# Minibinder design review: bacteriocin immunity protein

The target is a bacteriocin immunity protein from Lactobacillales.

Target sequence: MNTSEIRKLHELLKDLLEFLQKHRGQRNINFFTDTILDMMDILEYMCQNPDSHEYVDLLRRKYNSMFFPREGLSDFYVMDSDSHRMREYNTQLSDLLEEIHQTELLKR

Starting binder sequence: SPEEERRERLRRFIEGEVPADARAPAIVKSLKRFLKRVRKDPEERRIYLEIKDEALERMSGEDRERFESVAREL

This is the structural model for those sequences.
Amino acid sequence: MNTSEIRKLHELLKDLLEFLQKHRGQRNINFFTDTILDMMDILEYMCQNPDSHEYVDLLRRKYNSMFFPREGLSDFYVMDSDSHRMREYNTQLSDLLEEIHQTELLKR
Amino acid sequence: SPEEERRERLRRFIEGEVPADARAPAIVKSLKRFLKRVRKDPEERRIYLEIKDEALERMSGEDRERFESVAREL
């Protein structure tokens, strides 16, 4: 188990959590933030227990559970009255999700 | 439908987060976080109450007791 990959994903999830919390007033995001916190807890456990391969499958299931049709995280959109700021926020989200998806722990 | 997708998501979480061999502290925290959320969100609470008994009946007795033990703490 590569500790640097665990830490990389943990930091990206923290960034995603902070992004969603900044925009929490727009939609009920509690399922997403709870799931991200679950994943961060799993990653912290994996750092302390490097032989815990069983948690990689749980981690991936939690990740995938956020991307269901229509109301999933891929369809989350930040509304803002300033069209330039709105584009910036949604580009930031899309780039962050792509970075997370490409991590060794979550990529297929 | 969106409601049926939410039902299935909640059912999968209940059935998937209490596996017989995975009682690490991270899983207990996940169950507690889930239960706290369904208490606060009226729509998720309604769906949870509709599916809970069926989902728990499909679990092993060990998994069911584990789930109920965590729920009693909350």

All structures and changes in binding described here are computational predictions, not experimental observations.

## E17K

Glu17, in the binder's first helix, forms a salt bridge with target Lys62, and this mutation reverses its charge. The variant is predicted to bind much more weakly than the parent sequence and is not kept. It has no reliable modelled pose, so its contacts are unknown. The likely problem is that an attraction to Lys62 becomes a repulsion between two lysines.

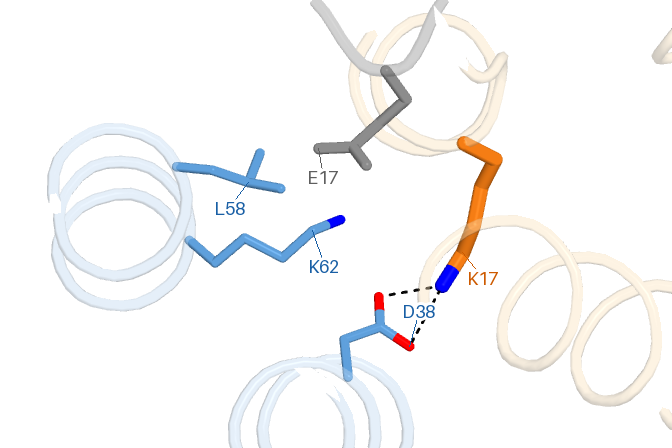
E17K is shown with the old side chain in gray, the new one in orange, and target Asp38, Leu58 and Lys62 in blue. These views use one predicted model apiece and draw its polar contacts as dashes; the discussion ignores those that don't recur across predictions.

## R37D

Aspartate replaces Arg37 in the binder's second helix, where the arginine lies against target Asn30 and Phe31 and pairs with Asp34. The mutation is computed to be strongly unfavorable, and Arg37 stays. The binder can no longer be placed with confidence. Aspartate probably repels Asp34 while being too short to cover the neighboring aromatic ring.

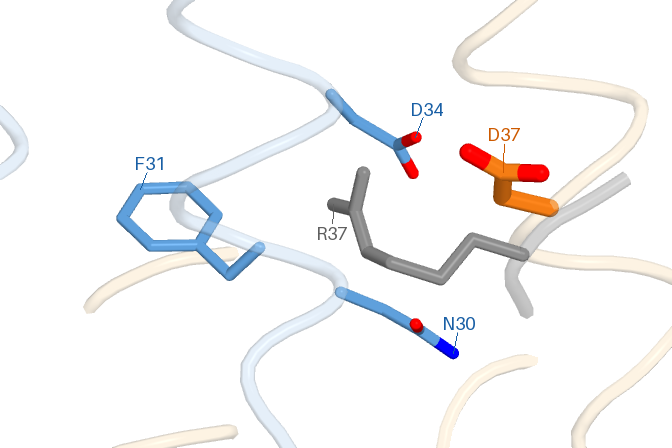
R37D is shown with target Asn30, Phe31 and Asp34.

## L49E

This variant puts glutamate in place of Leu49, a residue in the binder's third helix that has no consistent contact with the target. Predicted binding is essentially unchanged, and the parent sequence is retained. Glu49 does not engage the target either, which probably explains why exchanging a hydrophobic side chain for a charged one matters so little here.

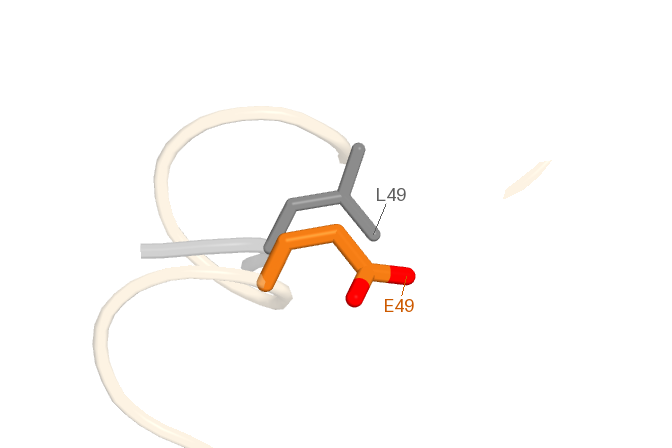
L49E is shown with no target residue near enough to draw.

## S30Y

Ser30, in the binder's second helix, sits against target Asp38 and hydrogen-bonds to both Asp38 and Lys62. With tyrosine in its place, the binder is predicted to bind much more weakly, so serine is kept. No dependable pose emerges. Tyrosine still offers a hydroxyl, but carries it at the far end of a large ring, which likely crowds the site and overshoots the serine's partners.

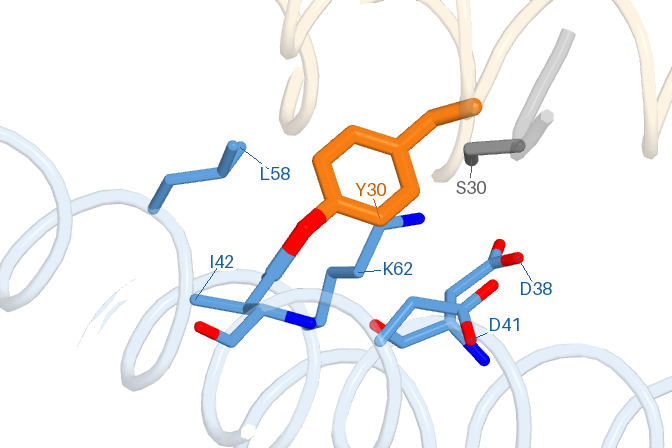
S30Y is shown among target Asp38, Asp41, Ile42, Leu58 and Lys62.

## A24S

Ala24 lies in the loop between the binder's first two helices, resting against target Tyr45 and Tyr55. Mutation to serine is computed to be about neutral and is not carried forward. Ser24 stays against Tyr55 and adds a hydrogen bond to it, but no longer touches Tyr45. The new polar interaction may simply offset the lost packing and the cost of taking a hydroxyl out of water.

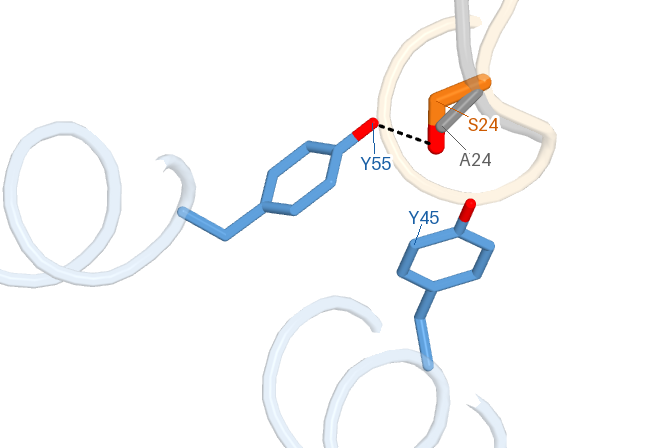
A24S is shown beside target Tyr45 and Tyr55.

## R37E

Here glutamate replaces binder Arg37, the partner of target Asn30, Phe31 and Asp34. The variant is predicted to bind far more weakly than the parent sequence and is set aside. Its position on the target is uncertain. Glutamate reaches one carbon farther than aspartate without rescuing the interaction, consistent with an acid of either length being poorly suited to a site beside Asp34.

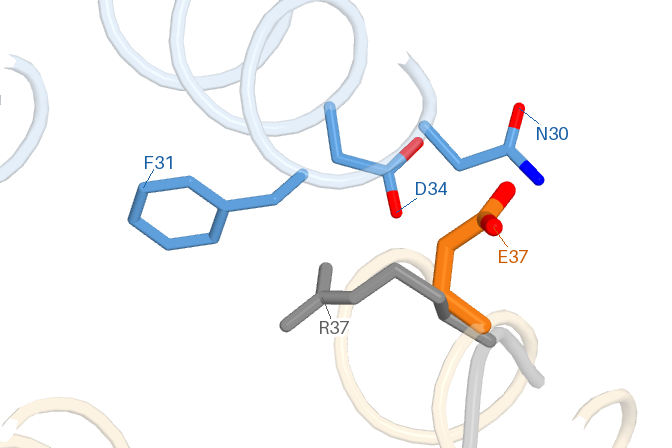
R37E is laid onto the parent sequence's pose, with target Asn30, Phe31 and Asp34.

## R37V

Valine puts a small, uncharged side chain where binder Arg37 covers target Asn30 and Phe31 and bridges to Asp34. The computed effect is strongly unfavorable, leaving the parent sequence in place. There is no trustworthy pose to inspect. Because valine adds no negative charge, repulsion alone cannot explain all three mutations at this position. Each removes both the positive charge and the long reach of arginine, and that shared loss is the more likely cause.

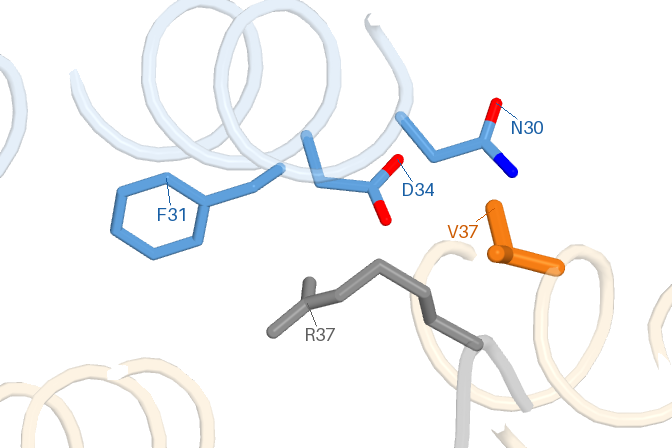
R37V is shown next to target Asn30, Phe31 and Asp34.

## R33K

Arg33, in the binder's second helix, runs along target Asp34 and Leu37 and forms salt bridges with Asp38 and Asp41. Mutation to lysine preserves its charge. This variant is predicted to bind much more weakly and is dropped. No well-defined complex is obtained, but the result suggests that charge is not enough. Arginine's broad guanidinium group can donate hydrogen bonds to separate carboxylates in a geometry that lysine's single amino group may be unable to match.

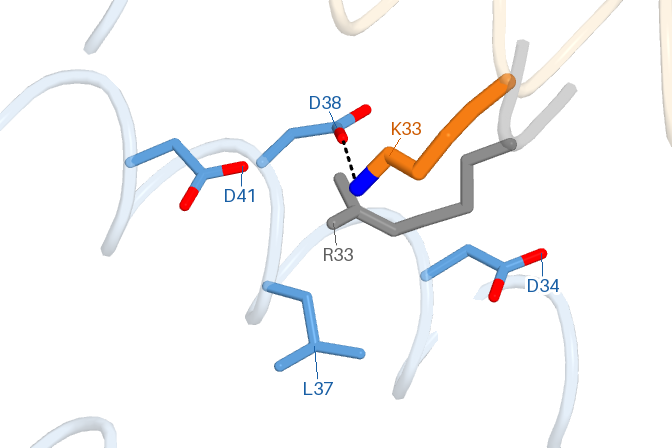
R33K is shown with target Asp34, Leu37, Asp38 and Asp41.

## D41L

The binder's own Asp41, in the loop after its second helix, hydrogen-bonds to target Asn28. Replacing it with leucine is computed to be unfavorable, though less severely than the Arg33 and Arg37 mutations, and aspartate remains. Leu41 only grazes Asn28, and elsewhere binder Ala24 loses its contact with target Tyr45. A hydrocarbon side chain cannot accept the hydrogen bond and apparently finds little to pack against in return.

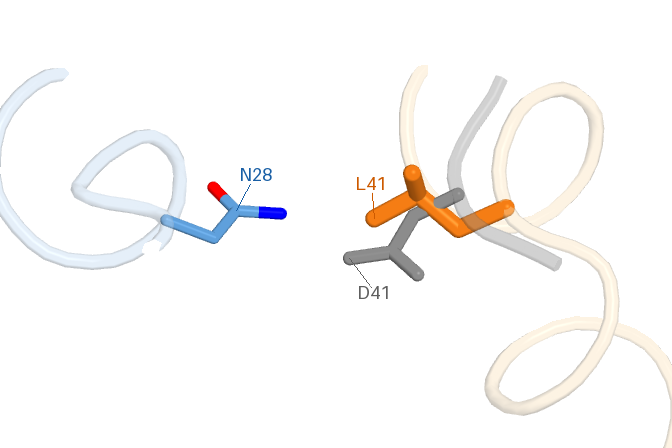
Binder mutation D41L is shown near target Asn28.

## A26P

Proline replaces Ala26, which touches target Asp41 and Ile42 from the loop before the binder's second helix. The variant is predicted to bind more tightly and becomes the parent sequence.

Pro26 keeps both contacts and also reaches target Tyr45, which binder Ala24 gives up. Near the binder's N-terminus, Pro2 now meets target Glu71, and Glu5 lies against target Phe68 and Arg70. The proline ring offers more nonpolar surface to Ile42 and Tyr45, and its restricted backbone may steady the loop. Either effect could contribute, as could the distant new contacts.

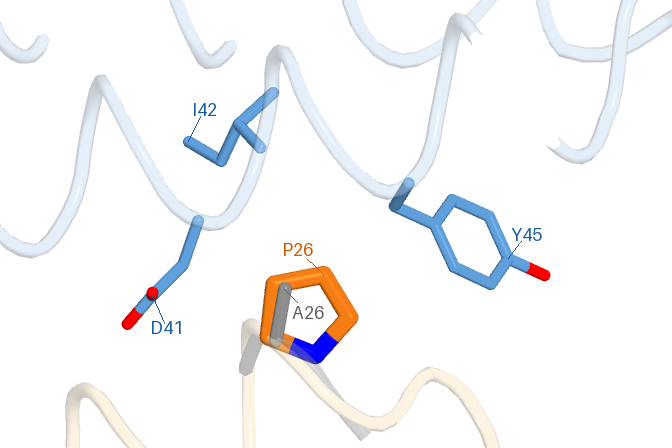
A26P is shown against target Asp41, Ile42 and Tyr45.

## S30D

With A26P in place, aspartate replaces binder Ser30, the hydrogen-bond partner of target Asp38 and Lys62. The mutation is computed to be highly unfavorable and is not adopted. The binding arrangement is left unresolved. Although aspartate could in principle pair with Lys62, it would also put negative charge directly beside Asp38. Together with S30Y, this suggests that the position suits a small, neutral side chain.

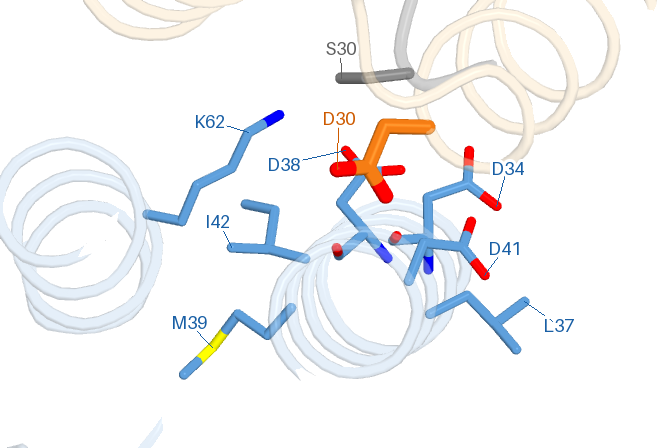
S30D is laid onto the parent sequence's pose, among target residues including Asp34, Asp38, Asp41 and Lys62.

## I27G

Ile27, in the binder loop next to Pro26, packs against target Tyr55 and Leu58. Glycine removes that side chain entirely. The variant is predicted to bind much more tightly, so the parent sequence now carries both A26P and I27G.

The binder shifts on the target, and Gly27 itself only brushes target Asp41. New interactions come from the binder's first helix: Phe13 meets target Phe31, and Glu17 lies along target Arg61. Binder Asp21 also moves close to target Asp38, a potentially repulsive pairing, while the packing that Pro2 and Glu5 gained with A26P disappears. Removing the branched side chain, or allowing backbone angles that favor glycine, plausibly lets the whole binder settle into a better fit. The contacts of position 27 alone do not explain the gain.

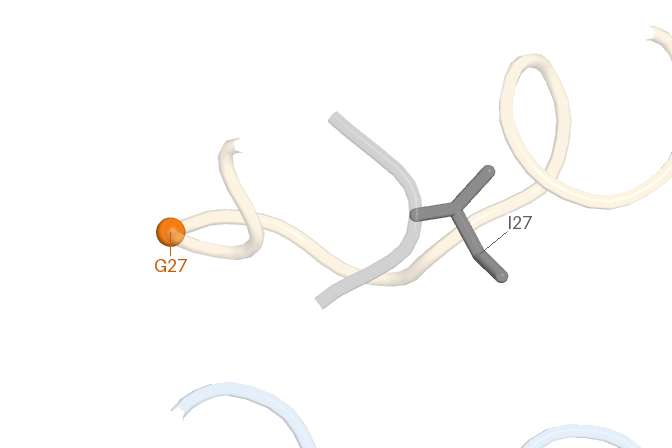
I27G is shown with the previous binder laid onto the new pose and no target residue close enough to draw.

## A24E

In the shifted pose, binder loop residue Ala24 makes only glancing contact with target Leu58. Changing it to glutamate is computed to be strongly unfavorable, and alanine is retained. Glu24 rests against target Tyr55 and hydrogen-bonds to it, but also approaches the negatively charged target Glu54. Binder Pro25 loses its contact with Tyr55, Phe13 leaves target Phe31, and Asp21 moves away from target Asp38. Repulsion from Glu54 and the disturbed packing probably outweigh the benefits. As with A24S, a hydrogen bond to Tyr55 brings no net predicted gain.

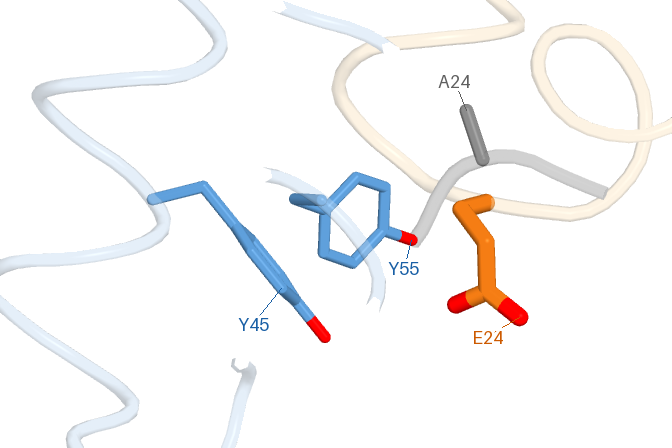
A24E is shown with the previous binder laid onto the new pose, beside target Tyr45 and Tyr55.

## E17D

Binder Glu17 now both lies along target Arg61 and forms a salt bridge with it. Aspartate keeps the charge on a side chain one carbon shorter. The resulting binder is predicted to bind far more weakly, so the parent sequence stands.

Asp17 preserves the salt bridge but not the packing. Binder Arg9 loses its bridge to target Glu71 and contacts target Phe31, which binder Phe13 vacates. Binder Ala24 and Ser30 regain contacts with target Tyr45 and Lys62, respectively, and Asp21 is no longer close to target Asp38. Several of these features recall the starting pose, suggesting that the shorter side chain cannot support the arrangement reached with I27G.

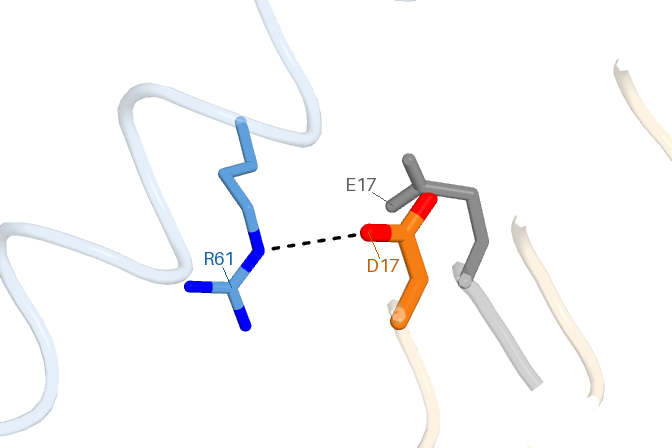
E17D is shown with target Arg61.

## R33E

This mutation reverses the charge of binder Arg33, which still contacts target Asp34 and Leu37 and bridges Asp38 and Asp41. It is computed to be very unfavorable, and arginine stays. The variant has no convincing placement on the target. Glutamate would give up the salt bridges and face a cluster of acids. Read alongside R33K, the result points to a need for both the charge and the shape of arginine.

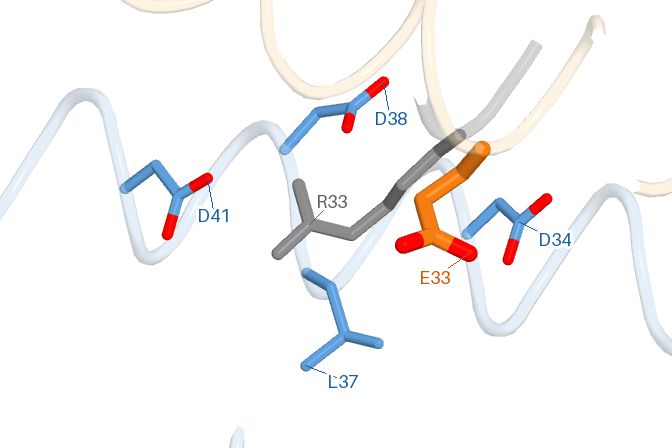
R33E is laid onto the parent sequence's pose, with target Asp34, Leu37, Asp38 and Asp41.

## E17K with A26P and I27G

Lysine replaces binder Glu17 in a background where the glutamate's partner is target Arg61 instead of Lys62. The variant is predicted to bind much more weakly and is discarded. Its contacts cannot be assigned reliably. In either parent pose this position faces a basic target residue, so a lost salt bridge and added repulsion are the likely explanation both times.

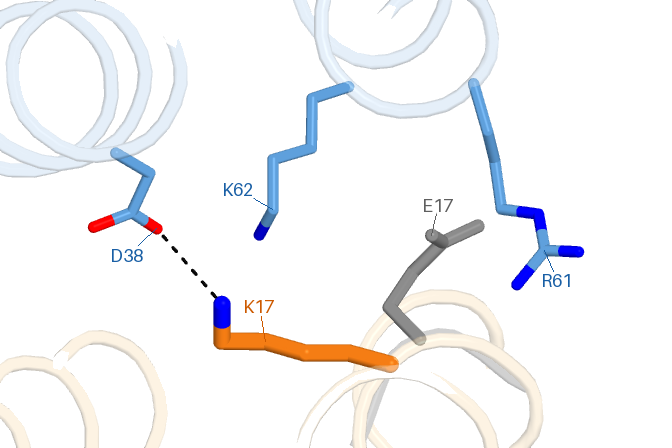
E17K is shown with target Asp38, Arg61 and Lys62.

## The resulting design and what the predictions favor

The best design combines A26P and I27G. It is predicted to bind much more tightly than the starting binder, and its interface is modelled with confidence.

Final binder sequence: SPEEERRERLRRFIEGEVPADARAPPGVKSLKRFLKRVRKDPEERRIYLEIKDEALERMSGEDRERFESVAREL

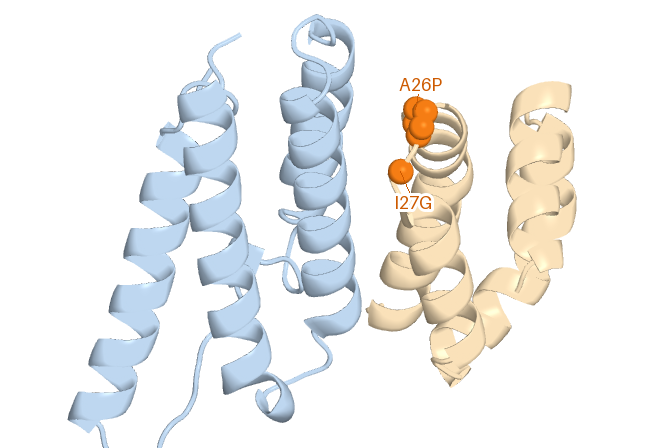
The final complex is shown with the target in pale blue, the binder in pale orange, and the side chains that differ from the start as orange spheres.

The predictions favor a binder that meets the target's acidic stretch of Asp34, Asp38 and Asp41 with arginines at positions 33 and 37. Both combine salt bridges with packing, and even lysine is a poor substitute at 33. Nearby, binder position 30 favors small, neutral serine over a bulky or acidic residue. Position 17 favors glutamate, apparently for both its charge and its reach toward target Arg61. At binder position 41, hydrogen-bonding aspartate suits target Asn28 better than leucine does.

In the binder's first loop, the favored residues are proline at 26 and glycine at 27, with glycine tested only alongside that proline. In the resulting pose, binder Pro25 and Pro26 cover target Tyr45, Pro25 also meets Tyr55, and Val28 rests on target Asp41 and Ile42. From the first helix, binder Phe13 contacts target Phe31, while Glu5 pairs with target Arg70, Arg6 and Arg9 with Glu71, and Asp21 with Lys62, though no mutation tests these helix contacts directly.

The predictions argue against placing like charges opposite the target's charged residues, shortening the side chains that form the central salt bridges, or enlarging position 30. Binder position 24 is best kept small and uncharged, since adding a hydrogen bond there does not by itself improve predicted binding.